# Reading a minibinder interface through its mutations

The target is Response regulatory domain-containing protein.

Target sequence: MKKLDIACIIDDDKIFTYVLSKQMKVVDFCENLLVFHNGLEAIKYLKPILESPEVLPDVILLDLNMPIMDGWQFLDEFVKFKVNKKITVYIVSSSIDVADHAKAATYKAISSFYIKPISRQDLANMLEQVSLS

Starting binder sequence: DAGMTPAQLEARFLRRLRRVYRAQRRAMAATPENPPTVIGRDDVIEPANYFTDDVAYPAEEMRPFFARVRRRLLREYREAIRRAQQ

Predicted complex (target, then binder):
């Protein structure tokens, strides 16, 4: 299984993202990991570089509940982007709310919804799914 | 890669490289208040390295990332040249 070039986590929980980054190293998930703790700062970073697929994420792990710009607001901006690269988005959230899961299903950009905590098997499944796409 | 001459491979490499430099300049100009944490495959992830309050210029936080991308492009170019010369 070949690792991804670039993965991105967007999640305001520093403890969760620290633990997830350690798990990602164990499974050799990616060469480069970018971690944003704010959806707005992620948008500010991504928007000016959309023409450069070489530096765009292959995968984004996106939290729903964040201050300033939540995951849904991030998605609404993200789907407006015109990019020459397939970017796979996974929602990674503590929410077991049926409404959140139903809403996620309406976004073609979202590949799957994962409930925290994330296991090493979940990460391995993501790698397999992305390599098959 | 298939059927490309060495000159065509070099031109493609240089175009990709130019895009990465431009992206680096644009990311730096955006000046996000909370720049990303950048973690490469070989970086040590310890609490002191991760939970630091040090805030550098965005270029200092992102420079290693953009350098690794350029290194990847160079490696891919060299491999393509080797295959074209076989």
């Amino acid at each position: 299984m070949k690792k991804l070039d670039i993965a991105c986590i967007i999640d305001d929980d520093k403890i969760f993202t620290y633990v997830l980054s350690k798990q990602m190293k164990v499974v050799d998930f990616c060469e480069n990991l970018l971690v944003f703790h704010n959806g707005l700062e992620a948008i500010k970073y991504l928007k000016p570089i959309l023409e450069s697929p070489e530096v765009l994420p292959d995968v984004i792990l996106l939290d729903l509940n964040m201050p300033i710009m939540d995951g849904w607001q991030f998605l609404d901006e993200f789907v407006k982007f015109k990019v020459n690269k397939k970017i796979t988005v996974y929602i990674v959230s503590s929410s077991i709310d049926v409404a959140d899961h139903a809403k996620a299903a309406t976004y073609k950009a979202i590949s799957s919804f994962y409930i925290k905590p994330i296991s090493r098997q979940d990460l391995a499944n993501m790698l397999e799914q992305v390599s098959l796409s | 890669d298939a059927g490309m001459t060495p000159a065509q491979l070099e031109a493609r490499f240089l175009r990709r490289l130019r895009r990465v430099y431009r992206a680096q300049r644009r990311a730096m100009a955006a000046t996000p208040e909370n720049p990303p944490t950048v973690i490469g495959r070989d970086d040590v992830i310890e609490p002191a390295n991760y939970f630091t309050d040090d805030v550098a210029y965005p270029a200092e936080e992102m420079r290693p990332f953009f350098a690794r991308v350029r290194r990847r492009l160079l490696r891919e170019y060299r491999e393509a040249i080797r295959r074209a010369q076989q």

Every structure and every effect on binding described here comes from computation, not experiment.

## Trial 1

Q: What do you predict R19K+F65L does to complex formation?

A: Complex formation is predicted to be strongly disfavoured. Binder R19, in the first helix, forms a salt bridge with target E54, while F65, in the second, rests against target I6, N32, L34 and V55. The mutant cannot be placed reliably. Both replacements are smaller and may fall short of their partners, but neither is tested alone. The start remains the running best.

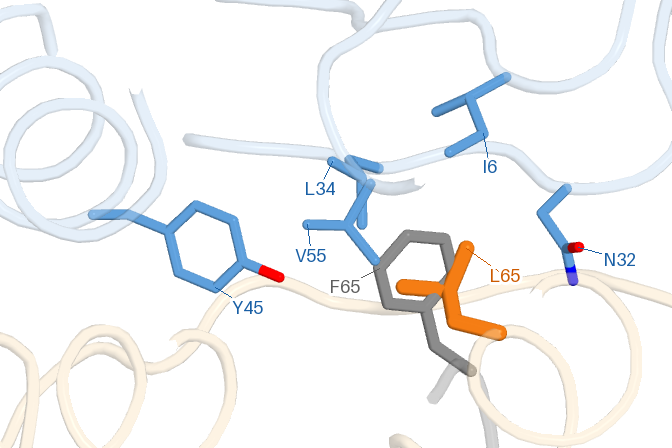
F65L beside target I6, N32, L34, Y45 and V55, with the old side chain gray, the new one orange and target residues blue. These views use one predicted model apiece and draw its polar contacts as dashes; the description keeps to bonds found in a majority of the models.

## Trial 2

Q: Can you tell me if Y50E compromises binding?

A: Yes, predicted binding is compromised. The binder's loop residue Y50 lies against target K14, T17 and Y18 and hydrogen-bonds to T17. Glutamate holds no lasting contact, even with the oppositely charged K14. This patch seems to reward an aromatic ring more than a negative charge.

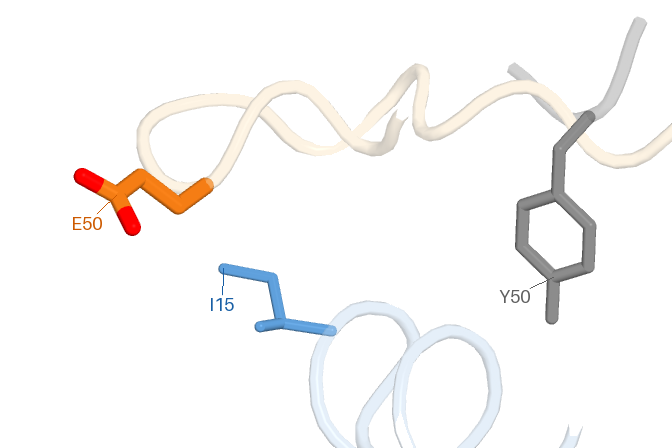
Y50E near target I15, with the old binder overlaid on the new pose.

## Trial 3

Q: With F51V, would you call the binder stronger or weaker?

A: Weaker, by prediction. Binder F51 reaches from the same loop across target K14, I15 and Y18, whereas valine touches only K14. Being hydrophobic is apparently not enough: the side chain probably needs the reach to cover this part of the target helix.

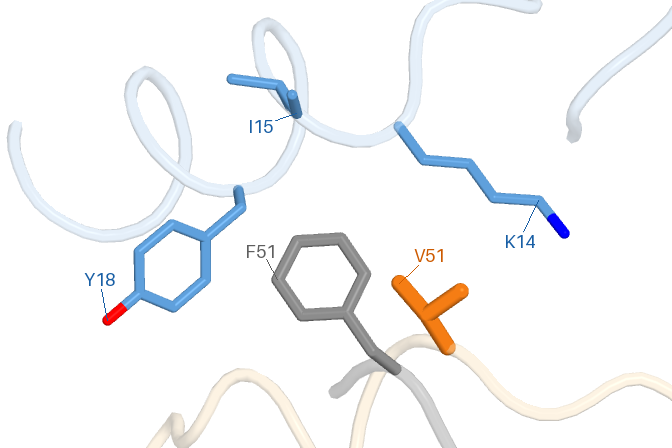
F51V with target K14, I15 and Y18.

## Trial 4

Q: How does A23I+R41W+P47I+R72N affect complex formation?

A: It is predicted to be heavily disfavoured. In the running best, binder A23 touches target I49, binder R41 shares a backbone hydrogen bond with target E31, binder P47 meets target Y18, and binder R72 pairs with target D5. No dependable arrangement emerges for the mutant. Neutral asparagine cannot keep the D5 salt bridge, though any of these mutations could contribute.

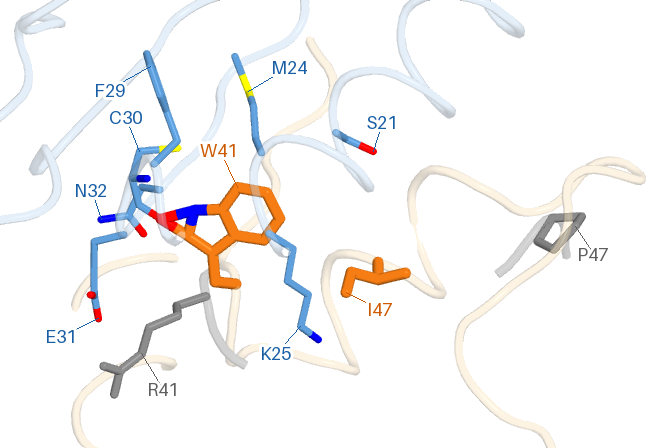
R41W+P47I with target S21, M24, K25, F29, C30, E31 and N32.

## Trial 5

Q: Does R26W+V38A+F51R+F65Y compromise binding?

A: Yes, severely in the model, which leaves the binder's position uncertain. The mutations remove the binder arginine that pairs with target E51, shorten a strand residue touching target L34, replace the ring over target I15 with a charge, and add a hydroxyl to the ring beside target I6. Polar groups on greasy surfaces may be costly, but the effects cannot be separated.

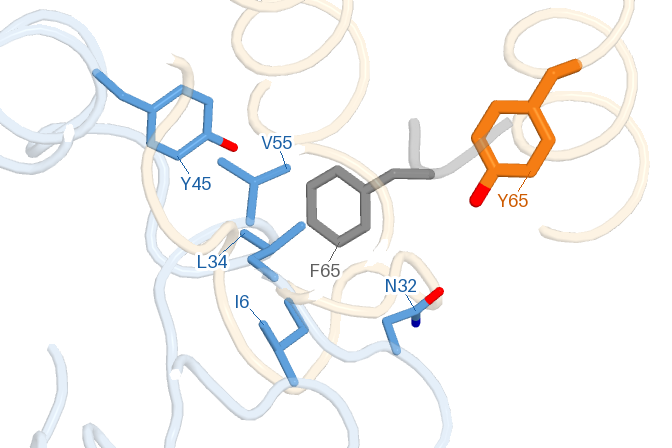
F65Y, overlaid on the earlier pose, with target I6, N32, L34, Y45 and V55.

## Trial 6

Q: Would P32K+P36M+P47V+R72K make a stronger or weaker binder?

A: A much weaker one is predicted, with no trustworthy bound structure. Binder P32, P36 and P47 originally touch target E41, F36 and Y18, respectively, and binder R72 pairs with target D5. Lysine preserves that charge. Proline restricts the backbone, so replacing several at once may loosen the loops that present the interface.

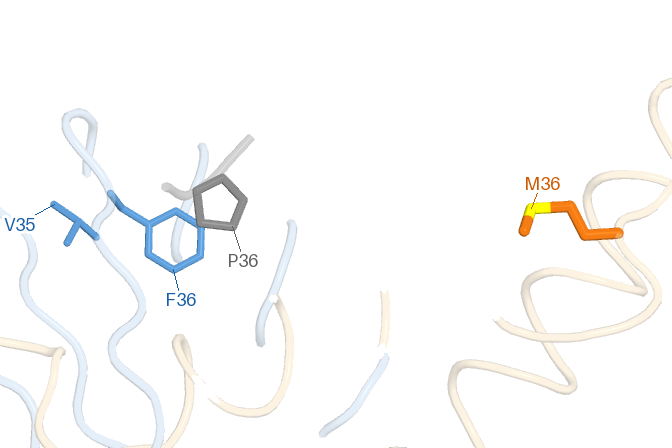
P36M, superimposed on the earlier pose, with target V35 and F36.

## Trial 7

Q: What should I39L+R72A do to complex formation?

A: The prediction is that it is strongly disfavoured. Binder I39 lies alongside target L33, their strands joined by backbone hydrogen bonding. Binder R72 holds target D5 and the backbone of target E54. The mutant's placement is unresolved. Alanine cannot supply arginine's polar bonds, and leucine generally suits strands less well than isoleucine, so both mutations are suspects.

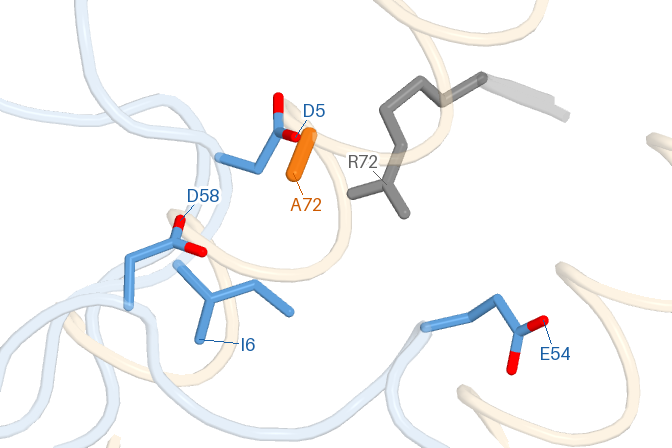
R72A, laid over the earlier pose, with target D5, I6, E54 and D58.

## Trial 8

Q: Tell me, does E61K compromise binding?

A: It doesn't; it strengthens predicted binding and becomes the running best. Neither side chain at this second-helix position steadily touches the target. Elsewhere, binder T31 gains target K44 and Y45, binder P32 leaves target E41, and binder F65 leaves target V55. Similar T31 and P32 shifts accompany the unfavourable Y50E, so they hardly explain the gain. A better overall charge balance is one possibility.

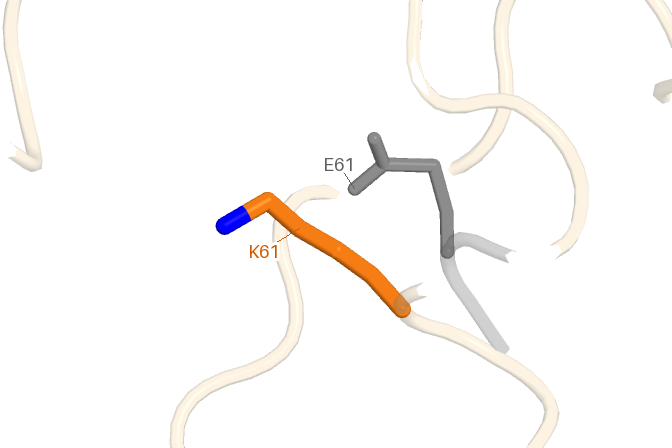
E61K, with no target residue close enough to draw.

## Trial 9

Q: If we add R26L+F51Y+R68E+R72K, is the binder stronger or weaker?

A: Far weaker, according to the computation, which finds no convincing complex. Beforehand, binder R26 and R72 pair with target E51 and D5, binder R68 hydrogen-bonds to target N32, and binder F51 covers target K14, I15 and Y18. Removing one positive charge and reversing another may suit the acidic parts of the site poorly, although the subtler mutations could matter too.

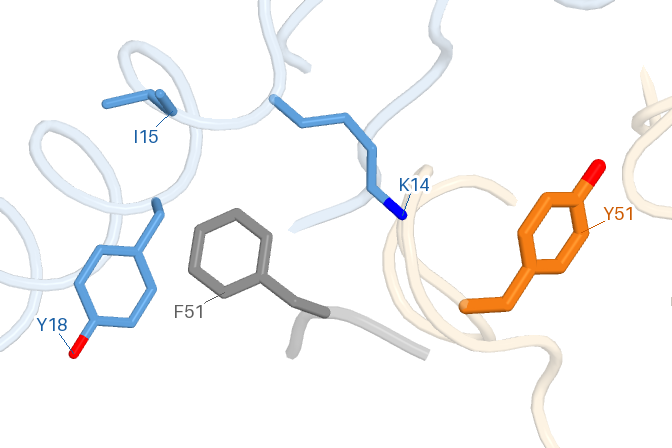
F51Y, overlaid on the earlier pose, with target K14, I15 and Y18.

## Trial 10

Q: What is your prediction for complex formation with A30K+I39M+Y50Q+F66L?

A: It is computed to be sharply disfavoured. Binder K30 settles against target P48, which alanine only grazes, and binder M39 keeps the backbone bond to target L33 while also reaching S21. However, binder Q50 lets go of target T17 and Y18, and binder L66 loses target V55. The missing aromatic contacts plausibly outweigh the additions, consistent with Y50E.

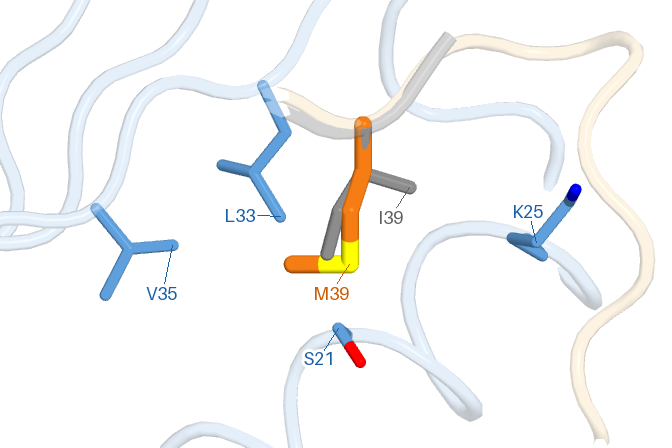
I39M with target S21, K25, L33 and V35.

## Trial 11

Q: Is binding compromised by R16K+R26W+T37L+R41H?

A: Yes, predicted binding suffers greatly. In the running best, binder R16, R26 and R41 form salt bridges with target E54, E51 and D28, while binder T37 bonds backbone to backbone with target V35. The mutant is too uncertainly placed to read new contacts. Every replacement of binder R26 so far accompanies a large loss, but always alongside other mutations, so its importance remains an inference.

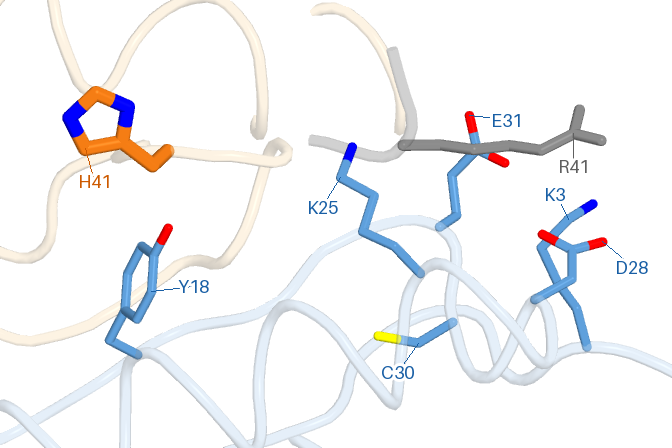
R41H, superimposed on the earlier pose, with target K3, Y18, K25, D28, C30 and E31.

## Trial 12

Q: Would you call V20I+T37K+I45F+E46D stronger or weaker?

A: Much weaker, as modelled. Binder I20 retains target E54 and V55, and binder K37 retains the backbone bond to target V35. In the binder's loop, F45 keeps target Y18 and K22 but loses isoleucine's contacts with S21 and K25, and D46 loses a glancing touch on Y18. Hydrogen bonds from binder G40 to target K25 and binder Y50 to target T17 also vanish, suggesting a poorly seated loop.

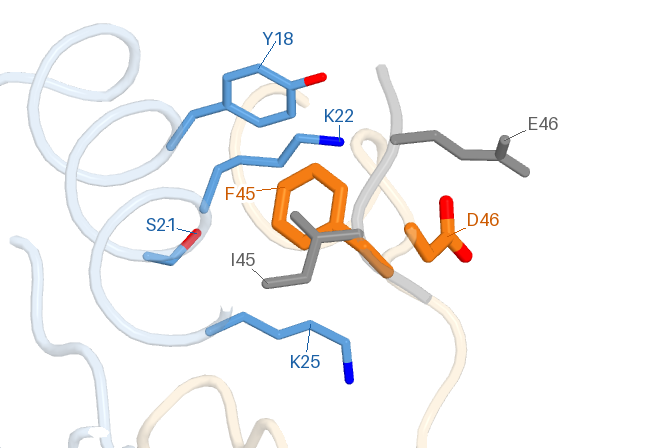
I45F+E46D with target Y18, S21, K22 and K25.

## Trial 13

Q: What happens to complex formation when the binder carries E10R+E33A+V55P+E60R?

A: It is predicted to be favoured, and these mutations join E61K in the running best. The positions lie in the helices and a loop, and none holds the target before or after. Binder Y50 gains a hydrogen bond to the backbone of target Y18, while binder I45 loses its backbone bond to target K22. That exchange offers no clear explanation; the added positive charge may help.

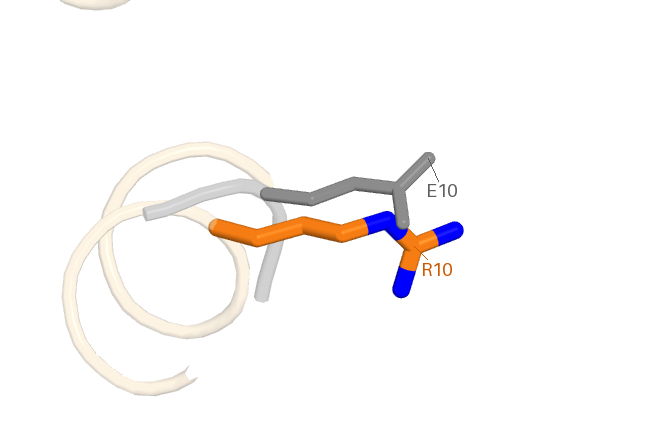
E10R, with no target residue near enough to show.

## Trial 14

Q: Can you tell me whether P32A+P58K compromises binding?

A: No, predicted binding improves, and both mutations are carried forward. Binder position 32, in a loop, and position 58, in the second helix, make no persistent target contact before or after. Binder P36 loses its touch on target Y45, so the contacts do not account for the improvement.

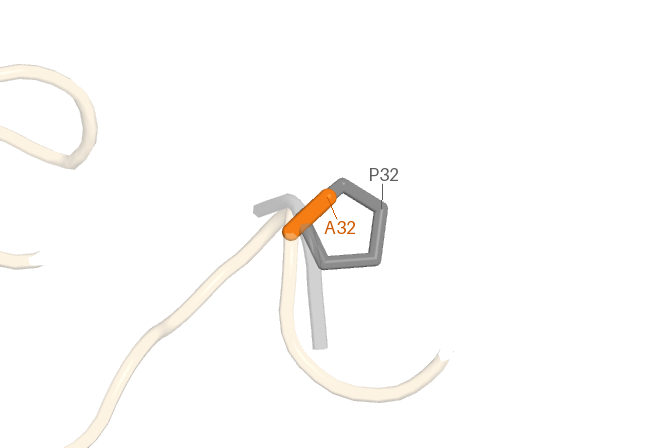
P32A, with no target residue within drawing distance.

## Trial 15

Q: Does R41E+Y50F+V69L+R72K give a stronger or weaker binder?

A: Neither; predicted binding is comparable, and the running best stays. Binder E41 trades a salt bridge with target D28 for one with K3, keeping its backbone bonds. Binder F50 loses tyrosine's hydrogen bonds but still covers target T17 and Y18, adding S21 and V35. Binder L69 exchanges target E54 for I6, and binder K72 still pairs with target D5. The essential chemistry seems preserved, though gains could be masking losses.

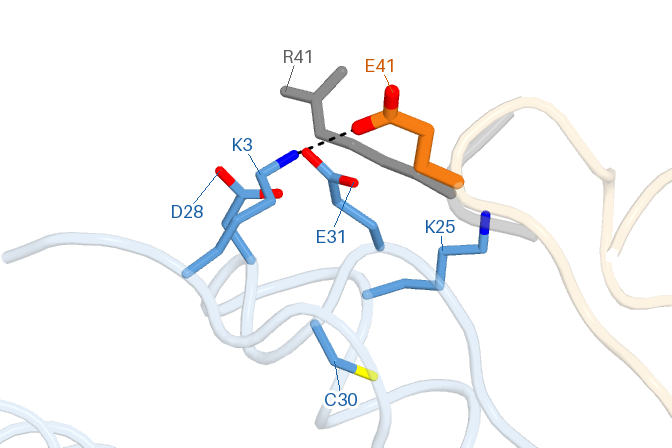
R41E with target K3, K25, D28, C30 and E31.

## Trial 16

Q: What do you expect A23M to do to complex formation?

A: It is predicted to leave it about the same, and is not kept. Binder A23, in the first helix, touches target I49; methionine extends to target E51, S52 and V55 as well. Meanwhile, binder R19 loses its backbone bond to target S52, and binder V20 loses target E54. There appears to be room here, but filling it brings no net benefit.

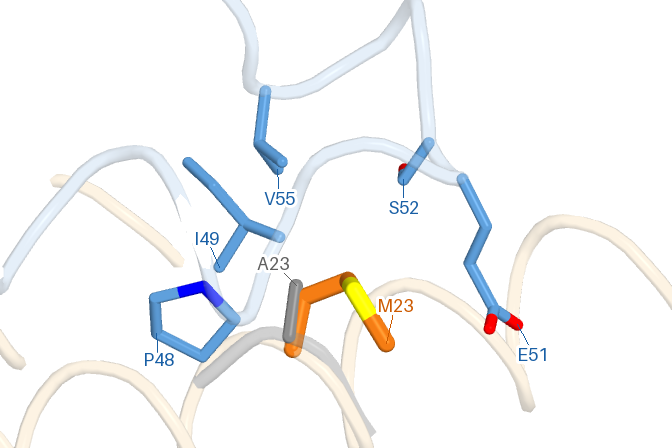
A23M with target P48, I49, E51, S52 and V55.

## What this target wants

The overall best carries E10R+P32A+E33A+V55P+P58K+E60R+E61K. It has a confidently modelled interface and is predicted to bind far better than the start.

Final binder sequence: DAGMTPAQLRARFLRRLRRVYRAQRRAMAATAANPPTVIGRDDVIEPANYFTDDPAYKARKMRPFFARVRRRLLREYREAIRRAQQ

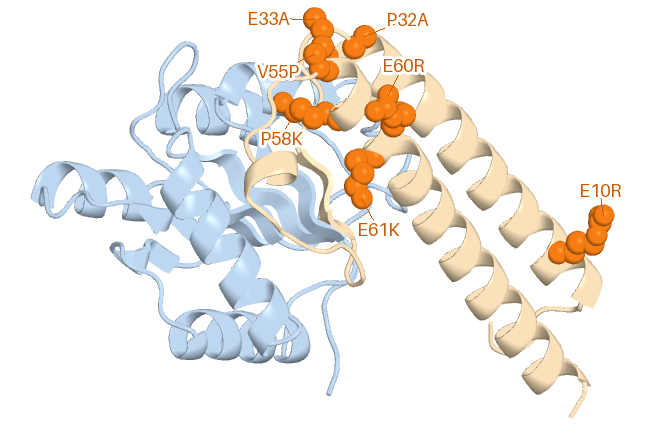
The whole final complex, with the target pale blue, the binder pale orange and side chains that differ from the start as orange spheres.

The predictions favour preserving the interface while making the binder more positive outside it. None of the retained mutations steadily touches the target, and only E61K is tested alone, so charge is a plausible explanation rather than an established one.

Within the interface, the favoured designs pair the backbones of binder T37 and I39 with target V35 and L33. Around target Y18, they use a branched aliphatic side chain at binder position 45 and aromatic rings at 50 and 51, where single mutations give the clearest evidence. Hydrophobic binder V20, F65, F66 and V69 cover target I6, L34 and V55, while positive binder R19, R26 and R72 meet target E54, E51 and D5.

The predictions argue against giving up the rings at binder positions 50 and 51. More tentatively, because the mutations come in groups, they discourage shrinking binder F65 or F66, enlarging I45, or removing the positive charge at R26 or R72.